# Designing a nanobody against a DUF3768 protein

A tryptophan in a surface loop was the landmark of this site on a DUF3768 domain-containing protein from Alphaproteobacteria. The starting nanobody, a single antibody domain, cradled it between a histidine and a tryptophan of its own. All structures and binding outcomes here were computed, not measured.

Target sequence: MSGRDENTRACNIQAENRAAQIAALNDAFRAGASSGTFAITQGVIALGRGAVVQIMERVQSFTAFYTDNDPYGERDFGAFEWLGQLIYWKIDYYDRQMWQGSPDPADPAVTTRVLTIMLASEY

Starting binder: QVQLVESGGGLVQAGGSLRLSCAASGFTSGRLIVHWYRQAPGKEREWVAAILTSVGLTHYADSVKGRFTISRDNAKNTVYLQMNSLKPEDTAVYYCNVRELGRGGESDDYWGQGTQVTVSS

Computed backbone of the complex, before any changes:
Amino acid sequence: MSGRDENTRACNIQAENRAAQIAALNDAFRAGASSGTFAITQGVIALGRGAVVQIMERVQSFTAFYTDNDPYGERDFGAFEWLGQLIYWKIDYYDRQMWQGSPDPADPAVTTRVLTIMLASEY
Amino acid sequence: QVQLVESGGGLVQAGGSLRLSCAASGFTSGRLIVHWYRQAPGKEREWVAAILTSVGLTHYADSVKGRFTISRDNAKNTVYLQMNSLKPEDTAVYYCNVRELGRGGESDDYWGQGTQVTVSS
């Protein structure tokens, strides 16, 4: 076993640890425990006020993450069916001024999170 | 393949108006950060305005606030810069810069070729 194999293993562990940090921040934001902006597309709004409330509740309580749909472990995307409609949600990471993408999504001091709820056709 | 097409530049008298367009295609999502920059001959490139297309949030440089308006048409993947009350000092090549939000906050930059705006007195 070469030192190259140990360096590869160490890099994989660092990536998994960083993804877990990001995922925890994403979970807290989605559940309403931290600051950020929820955005809802026109297609979701058109389903009606009652639908929007139920869809937001499903997003806030979402836990259906698997390797197939969350391969990097950040828990930043999800999909569910609501009354025959396929709904997507996605968290995007911006810098604090919302000028560009965040320089470090694991650091809330430099990150603004925006969660967008949309129809699958709008993604 | 990513394509950016700027249009709408031209020659206009001071006090006039122009609308620039930045049509973006080939991106994997419609979640873009679009900036307009301008560069006059012999000067450094200057930031003008920005829009975050997914949420519609806009930003403006102080020199253009109240005169320029940035907007989007997400169905056409196009961003507009409406320039009103134009002044000779607005004369420049205007560039569209687009960043697609990437995993972990990283994104590649894409630049258009630029469109000339000339404001005569």

Numbering runs sequentially along each chain, not by an antibody scheme. Edited residues belong to the binder, whose binding loops are CDR1 to CDR3, and their contact partners belong to the target. Each mutant was built on and compared with the best design so far, and its edits were kept only where stated.

## R99M + G105Y

In CDR3, Arg99 hydrogen-bonded to target Gln100, while Gly105 grazed Tyr93 and Pro105. The pair was predicted to diminish binding. No reliable binding position emerged; tyrosine may have been too bulky for the glycine's place.

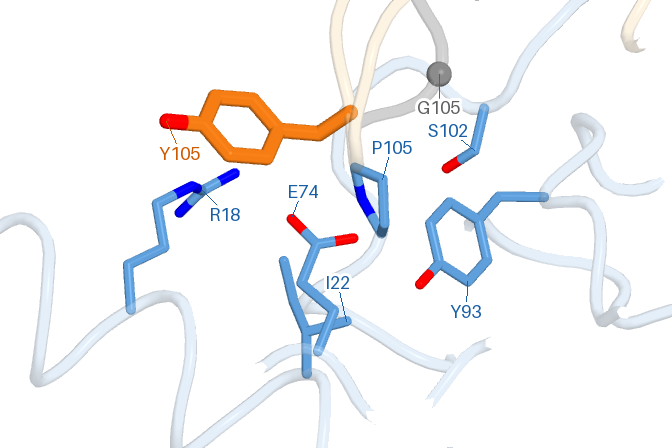
G105Y near target Tyr93 and Pro105, with old side chains gray, new ones orange and target residues blue. Only one of the repeated predictions is pictured each time, with dashes for its possible hydrogen bonds; the discussion ignores those that don't recur across predictions.

## L52S + H59F

In CDR2, Leu52 rested against target Tyr94 and Met98, and His59 hydrogen-bonded to the Met98 backbone. Predicted binding diminished. The new contacts were uncertain, but phenylalanine's inability to replace that hydrogen bond may have mattered.

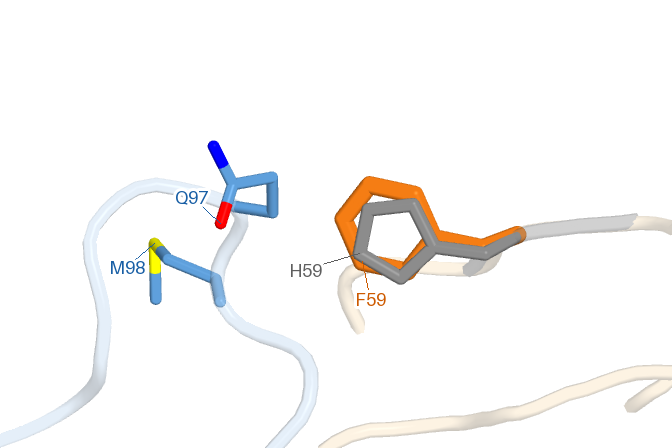
H59F overlaid on the earlier pose, beside target Gln97 and Met98.

## L101Q + G104P

CDR3's Leu101 lay against target Asp92 and Tyr94, while Gly104 brushed Glu74. This mutant was expected to diminish binding. Its placement was unresolved; possibly glutamine weakened a nonpolar contact or proline constrained the loop.

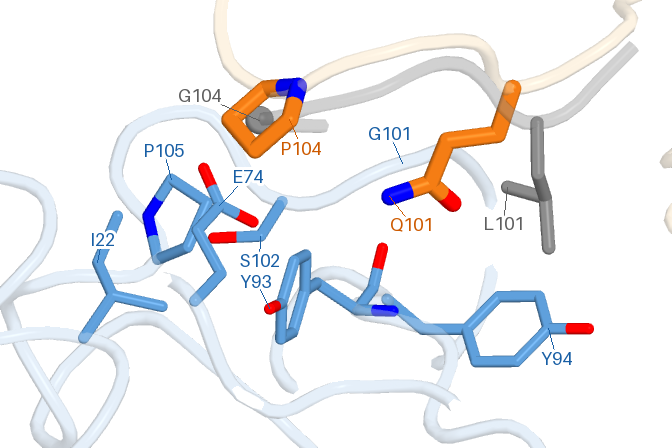
L101Q + G104P overlaid on the earlier pose, near target Glu74 and Tyr94.

## R31H + R103K

CDR1's Arg31 formed a salt bridge with target Asp92, despite the like-charged Lys90 nearby. CDR3's Arg103 paired with Glu74 and touched Tyr72. Replacing both was predicted to diminish binding. No dependable complex resulted, perhaps because histidine is mostly uncharged and lysine offers fewer hydrogen bonds than arginine.

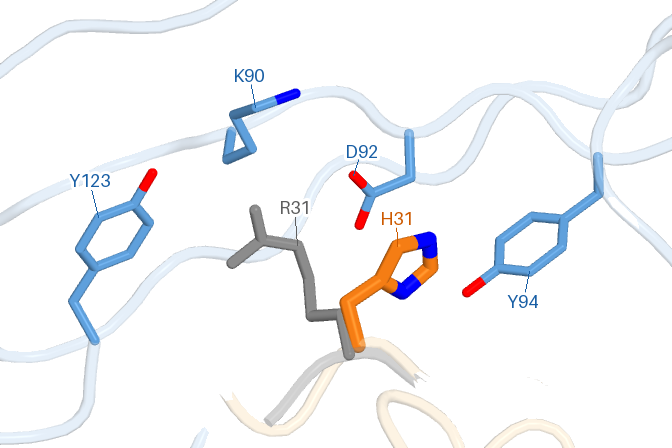
R31H overlaid on the earlier pose, beside target Lys90 and Asp92.

## R31Y + L57P

Arg31 contacted target Lys90 and Asp92, and CDR2's Leu57 leaned on Met98. Modelled binding diminished. The geometry was unclear, though tyrosine cannot supply the salt bridge and proline may have distorted CDR2.

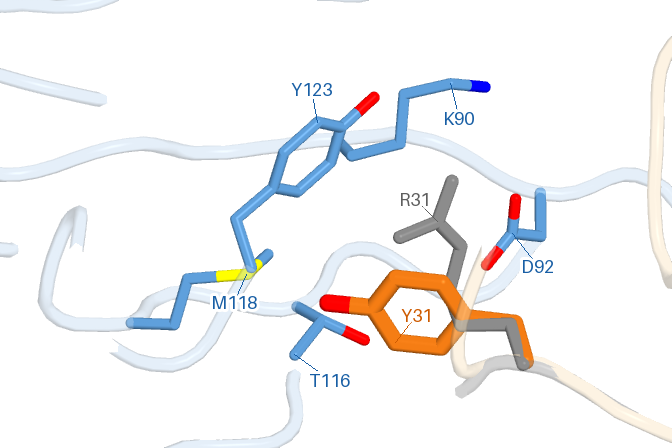
R31Y overlaid on the earlier pose, near target Asp92 and Tyr123.

## S29N + R99V

CDR1's Ser29 had no lasting partner, whereas Arg99 hydrogen-bonded to target Gln100. Together the edits were predicted to boost binding greatly, and both were carried forward.

Val99 made no stable contact, but the binder shifted. Asn29 met the target's terminal Tyr123, binder Gly30 formed a backbone-to-backbone hydrogen bond with it, and binder Arg31 reached both Tyr123 and Thr116. Binder Arg103 exchanged Glu74 for Asp70 and Asp76. Shortening residue 99 may have let CDR1 settle against the target, although neither edit was tested alone.

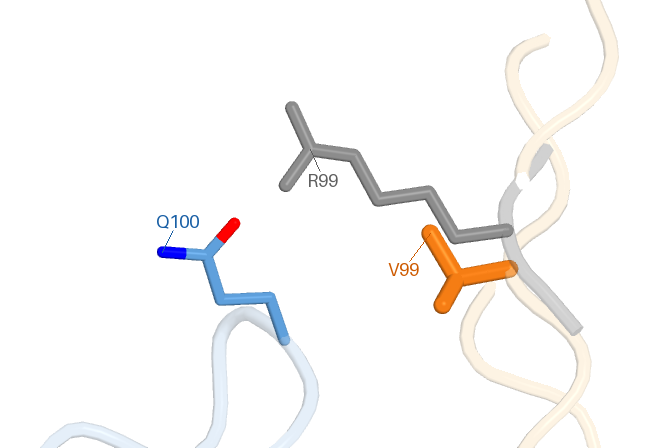
R99V beside target Gln100.

## G30E + R103K

Gly30 held the backbone of target Tyr123, while Arg103 bridged to Asp70 and Asp76 and lay against Tyr72, Phe77 and Lys90. The edits diminished predicted binding. Glu30 touched Tyr123 without the backbone bond, and Lys103 kept only the Asp76 bridge. These losses probably outweighed gains elsewhere, including a bridge from binder Arg31 to Asp76.

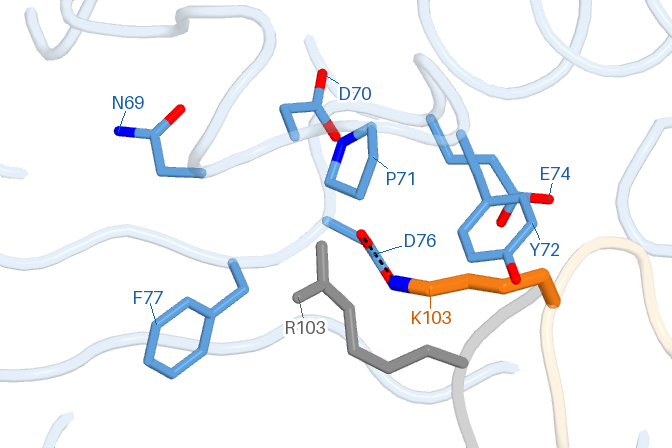
R103K among target Asp70, Tyr72, Glu74 and Asp76.

## S54D + G105R

CDR2's Ser54 hydrogen-bonded to target Tyr94, and Gly105 skimmed Glu74. Binding was predicted to diminish sharply. Without a trustworthy model of the complex, contacts could not explain why.

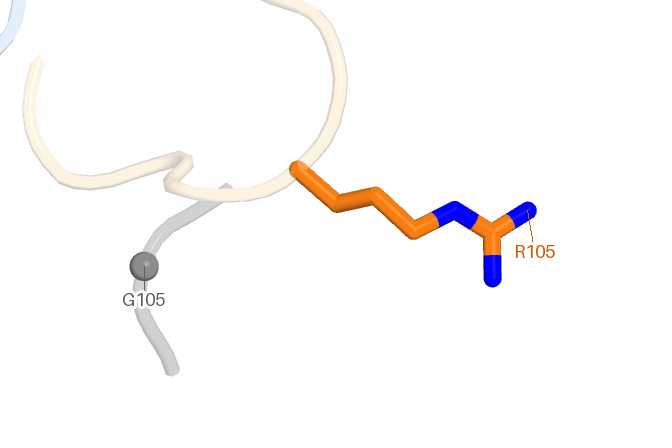
G105R overlaid on the earlier pose, with no target residue close enough to draw.

## L101E + R103L

Leu101 sat against target Tyr94, and Arg103 engaged Asp70 and Asp76. This combination was expected to diminish binding greatly. It found no convincing position, plausibly because a more negative CDR3 suited this acidic surface poorly.

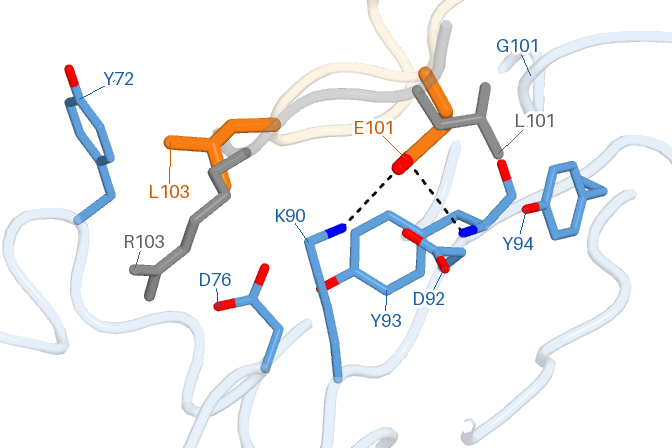
L101E + R103L near target Asp76, Asp92 and Tyr94.

## L101H + R103I

The same leucine on target Tyr94 and arginine at the aspartates became histidine and isoleucine. Computed binding diminished steeply. Placement was again uncertain, but no acid had been added, suggesting that losing the original side chains was itself costly.

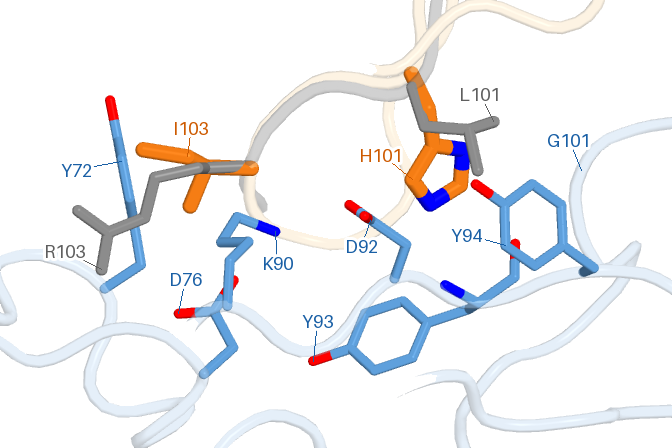
L101H + R103I near target Tyr72, Asp76 and Tyr94.

## N29Q + L101Y

Asn29 and Leu101 touched target Tyr123 and Tyr94, respectively. Enlarging both was predicted to diminish binding markedly. The complex was poorly defined; either site may have lacked room.

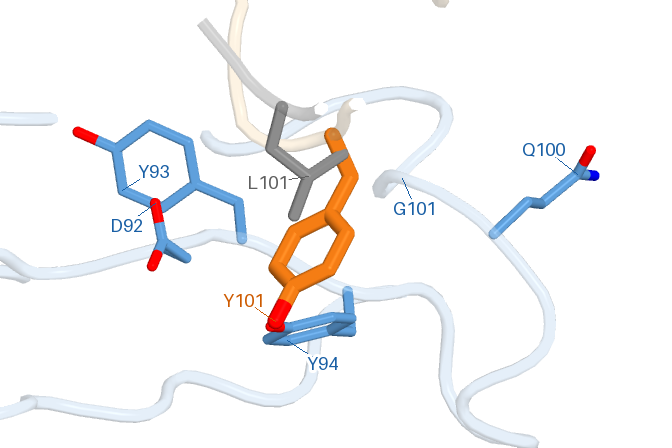
L101Y overlaid on the earlier pose, beside target Asp92 and Tyr94.

## N29L + H59W

Asn29 contacted target Tyr123, and His59 now hydrogen-bonded to the Gln97 backbone. The prediction was greatly diminished binding. No clear arrangement emerged, perhaps because these positions preferred compact polar groups to greasier ones.

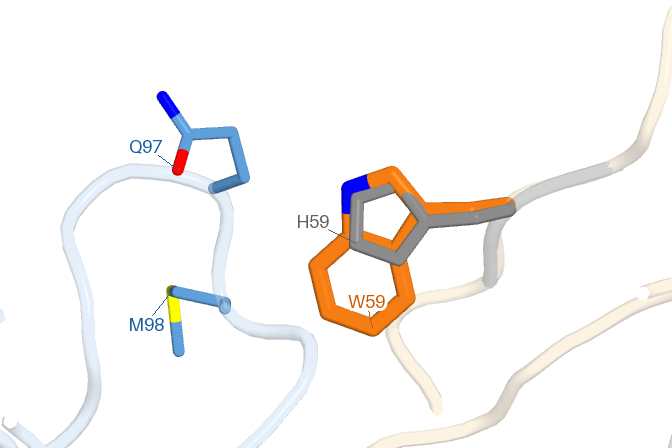
H59W overlaid on the earlier pose, beside target Gln97 and Met98.

## L52A + L57I

Both leucines pressed on target Met98, and Leu52 also on Tyr94. The mutant was predicted to boost binding and became the best design so far.

Ala52 only grazed those partners, while Ile57 retained Met98. Binder Val55 gained contact with Met98 and Val114, and His59 with Gln97, although Arg103 lost its Asp76 bridge. Trimming residue 52 may have let its neighbors fit closer. Serine, also small, had accompanied a loss, but with H59F and in the earlier design.

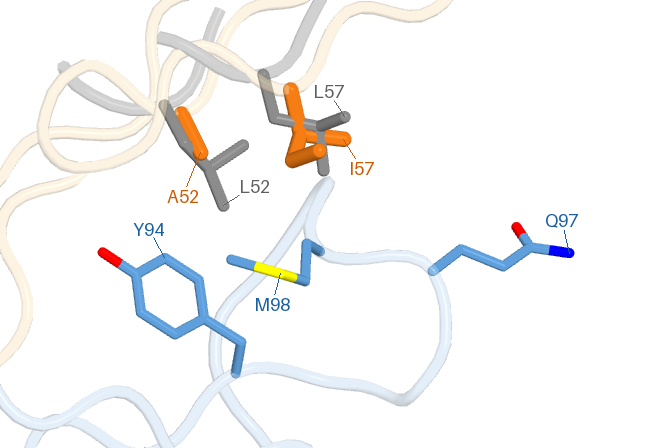
L52A + L57I near target Tyr94, Gln97 and Met98.

## E100R + G104S

CDR3's Glu100 had no regular partner, and the Gly104 backbone hydrogen-bonded to target Glu74. Predicted binding was essentially unchanged, so neither edit was kept. Arg100 remained unengaged and Ser104 added a bond to Glu74, but CDR1 lost several contacts with target Tyr123, possibly cancelling the gain.

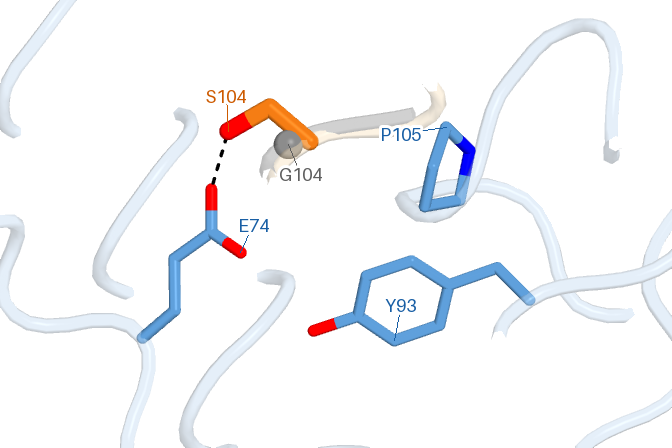
G104S beside target Glu74, Tyr93 and Pro105.

## L32R + V99H

CDR1's Leu32 lacked a consistent contact, and Val99 just reached target Gln100. These edits were expected to diminish binding. Arg32 merely brushed Tyr94, and His99 Gly101. Binder Arg103 regained Asp76, but Gly30 and Arg31 lost their hydrogen bonds to target Tyr123, which likely mattered more.

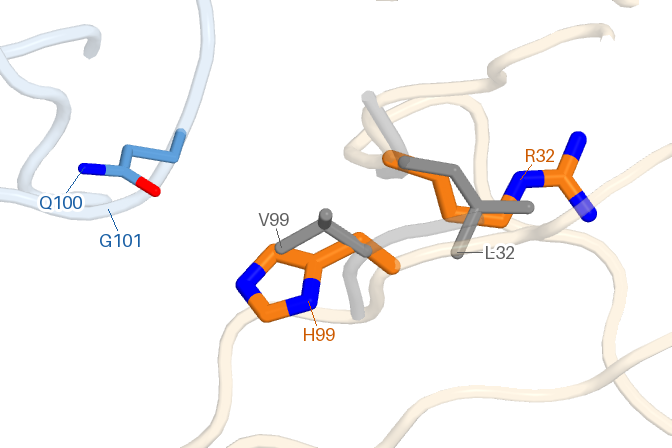
L32R + V99H near target Gln100 and Gly101.

## G30W + R103I

Gly30 bonded to the backbone of target Tyr123, and Arg103 rested on Tyr72. Modelled binding diminished greatly. Ile103 touched Tyr72, Phe77 and Lys90, but Trp30 only skimmed Glu122. Hydrogen bonds to target Tyr123 and Glu74 disappeared, a plausible source of the loss.

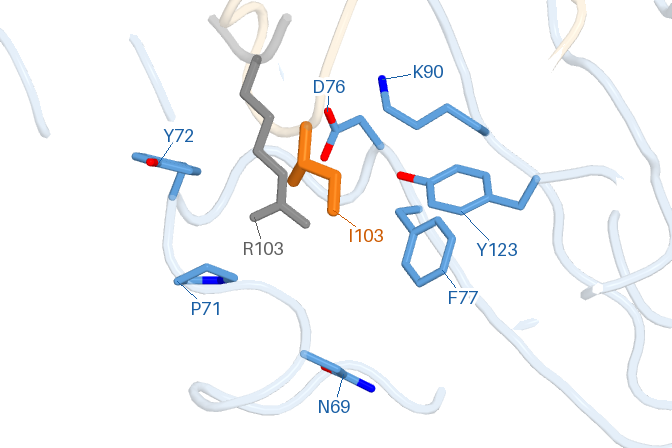
R103I among target Tyr72, Phe77 and Lys90.

## I57G + G104A

Ile57 lay on target Met98, and the Gly104 backbone bonded to Glu74. The pair was predicted to diminish binding severely. New contacts could not be assigned; glycine may have uncovered Met98, or alanine strained CDR3.

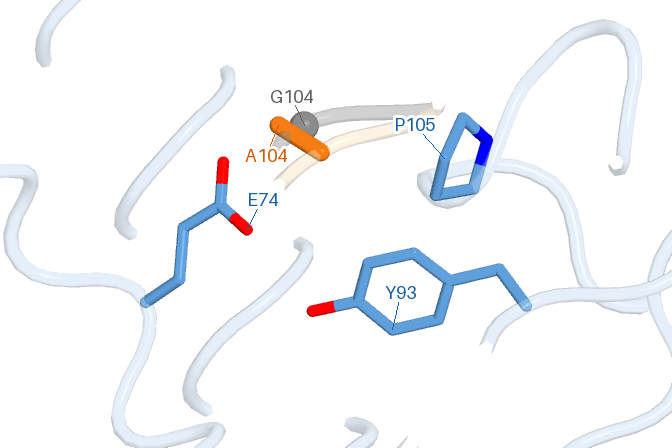
G104A near target Glu74, Tyr93 and Pro105.

## The final design and what the target wants

The best design overall was S29N + L52A + L57I + R99V. It was predicted to bind far better than the start, with moderate confidence in its interface.

Final binder: QVQLVESGGGLVQAGGSLRLSCAASGFTNGRLIVHWYRQAPGKEREWVAAIATSVGITHYADSVKGRFTISRDNAKNTVYLQMNSLKPEDTAVYYCNVVELGRGGESDDYWGQGTQVTVSS

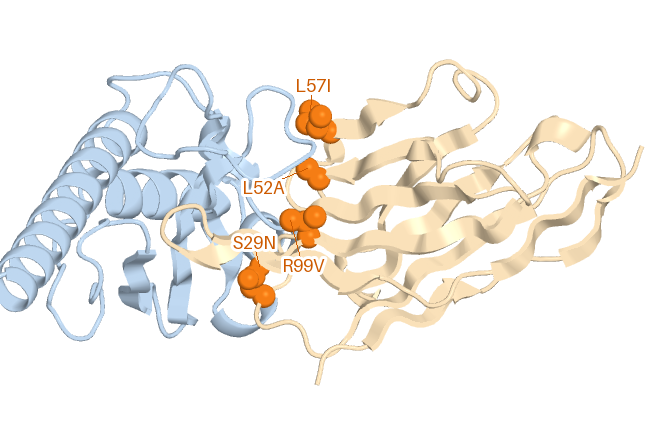
The final complex, with target pale blue, binder pale orange and changed side chains as orange spheres.

The predictions favored a CDR1 fitted to target Tyr123: a compact Asn29, a Gly30 bonding through its backbone, and a long, positive Arg31 that also bridged to Asp92. Binder Ile33, His35, Trp47 and His59 surrounded target Trp99, with both histidines bonding to that loop's backbone; the first three were never varied.

Aliphatic side chains suited the middle of the site, with binder Val55 and Ile57 on target Met98 and Leu101 on Tyr94, alongside small residues at binder positions 52 and 99. At the acidic loop, the models favored Arg103 against target Tyr72 and the Gly104 backbone bonded to Glu74.

Because all edits came in pairs, the warnings remained tentative. The predictions argued against bulk at binder positions 30 and 105, polar or aromatic replacements for Leu101, glycine or proline at 57, and giving up Arg31, His59 or Arg103.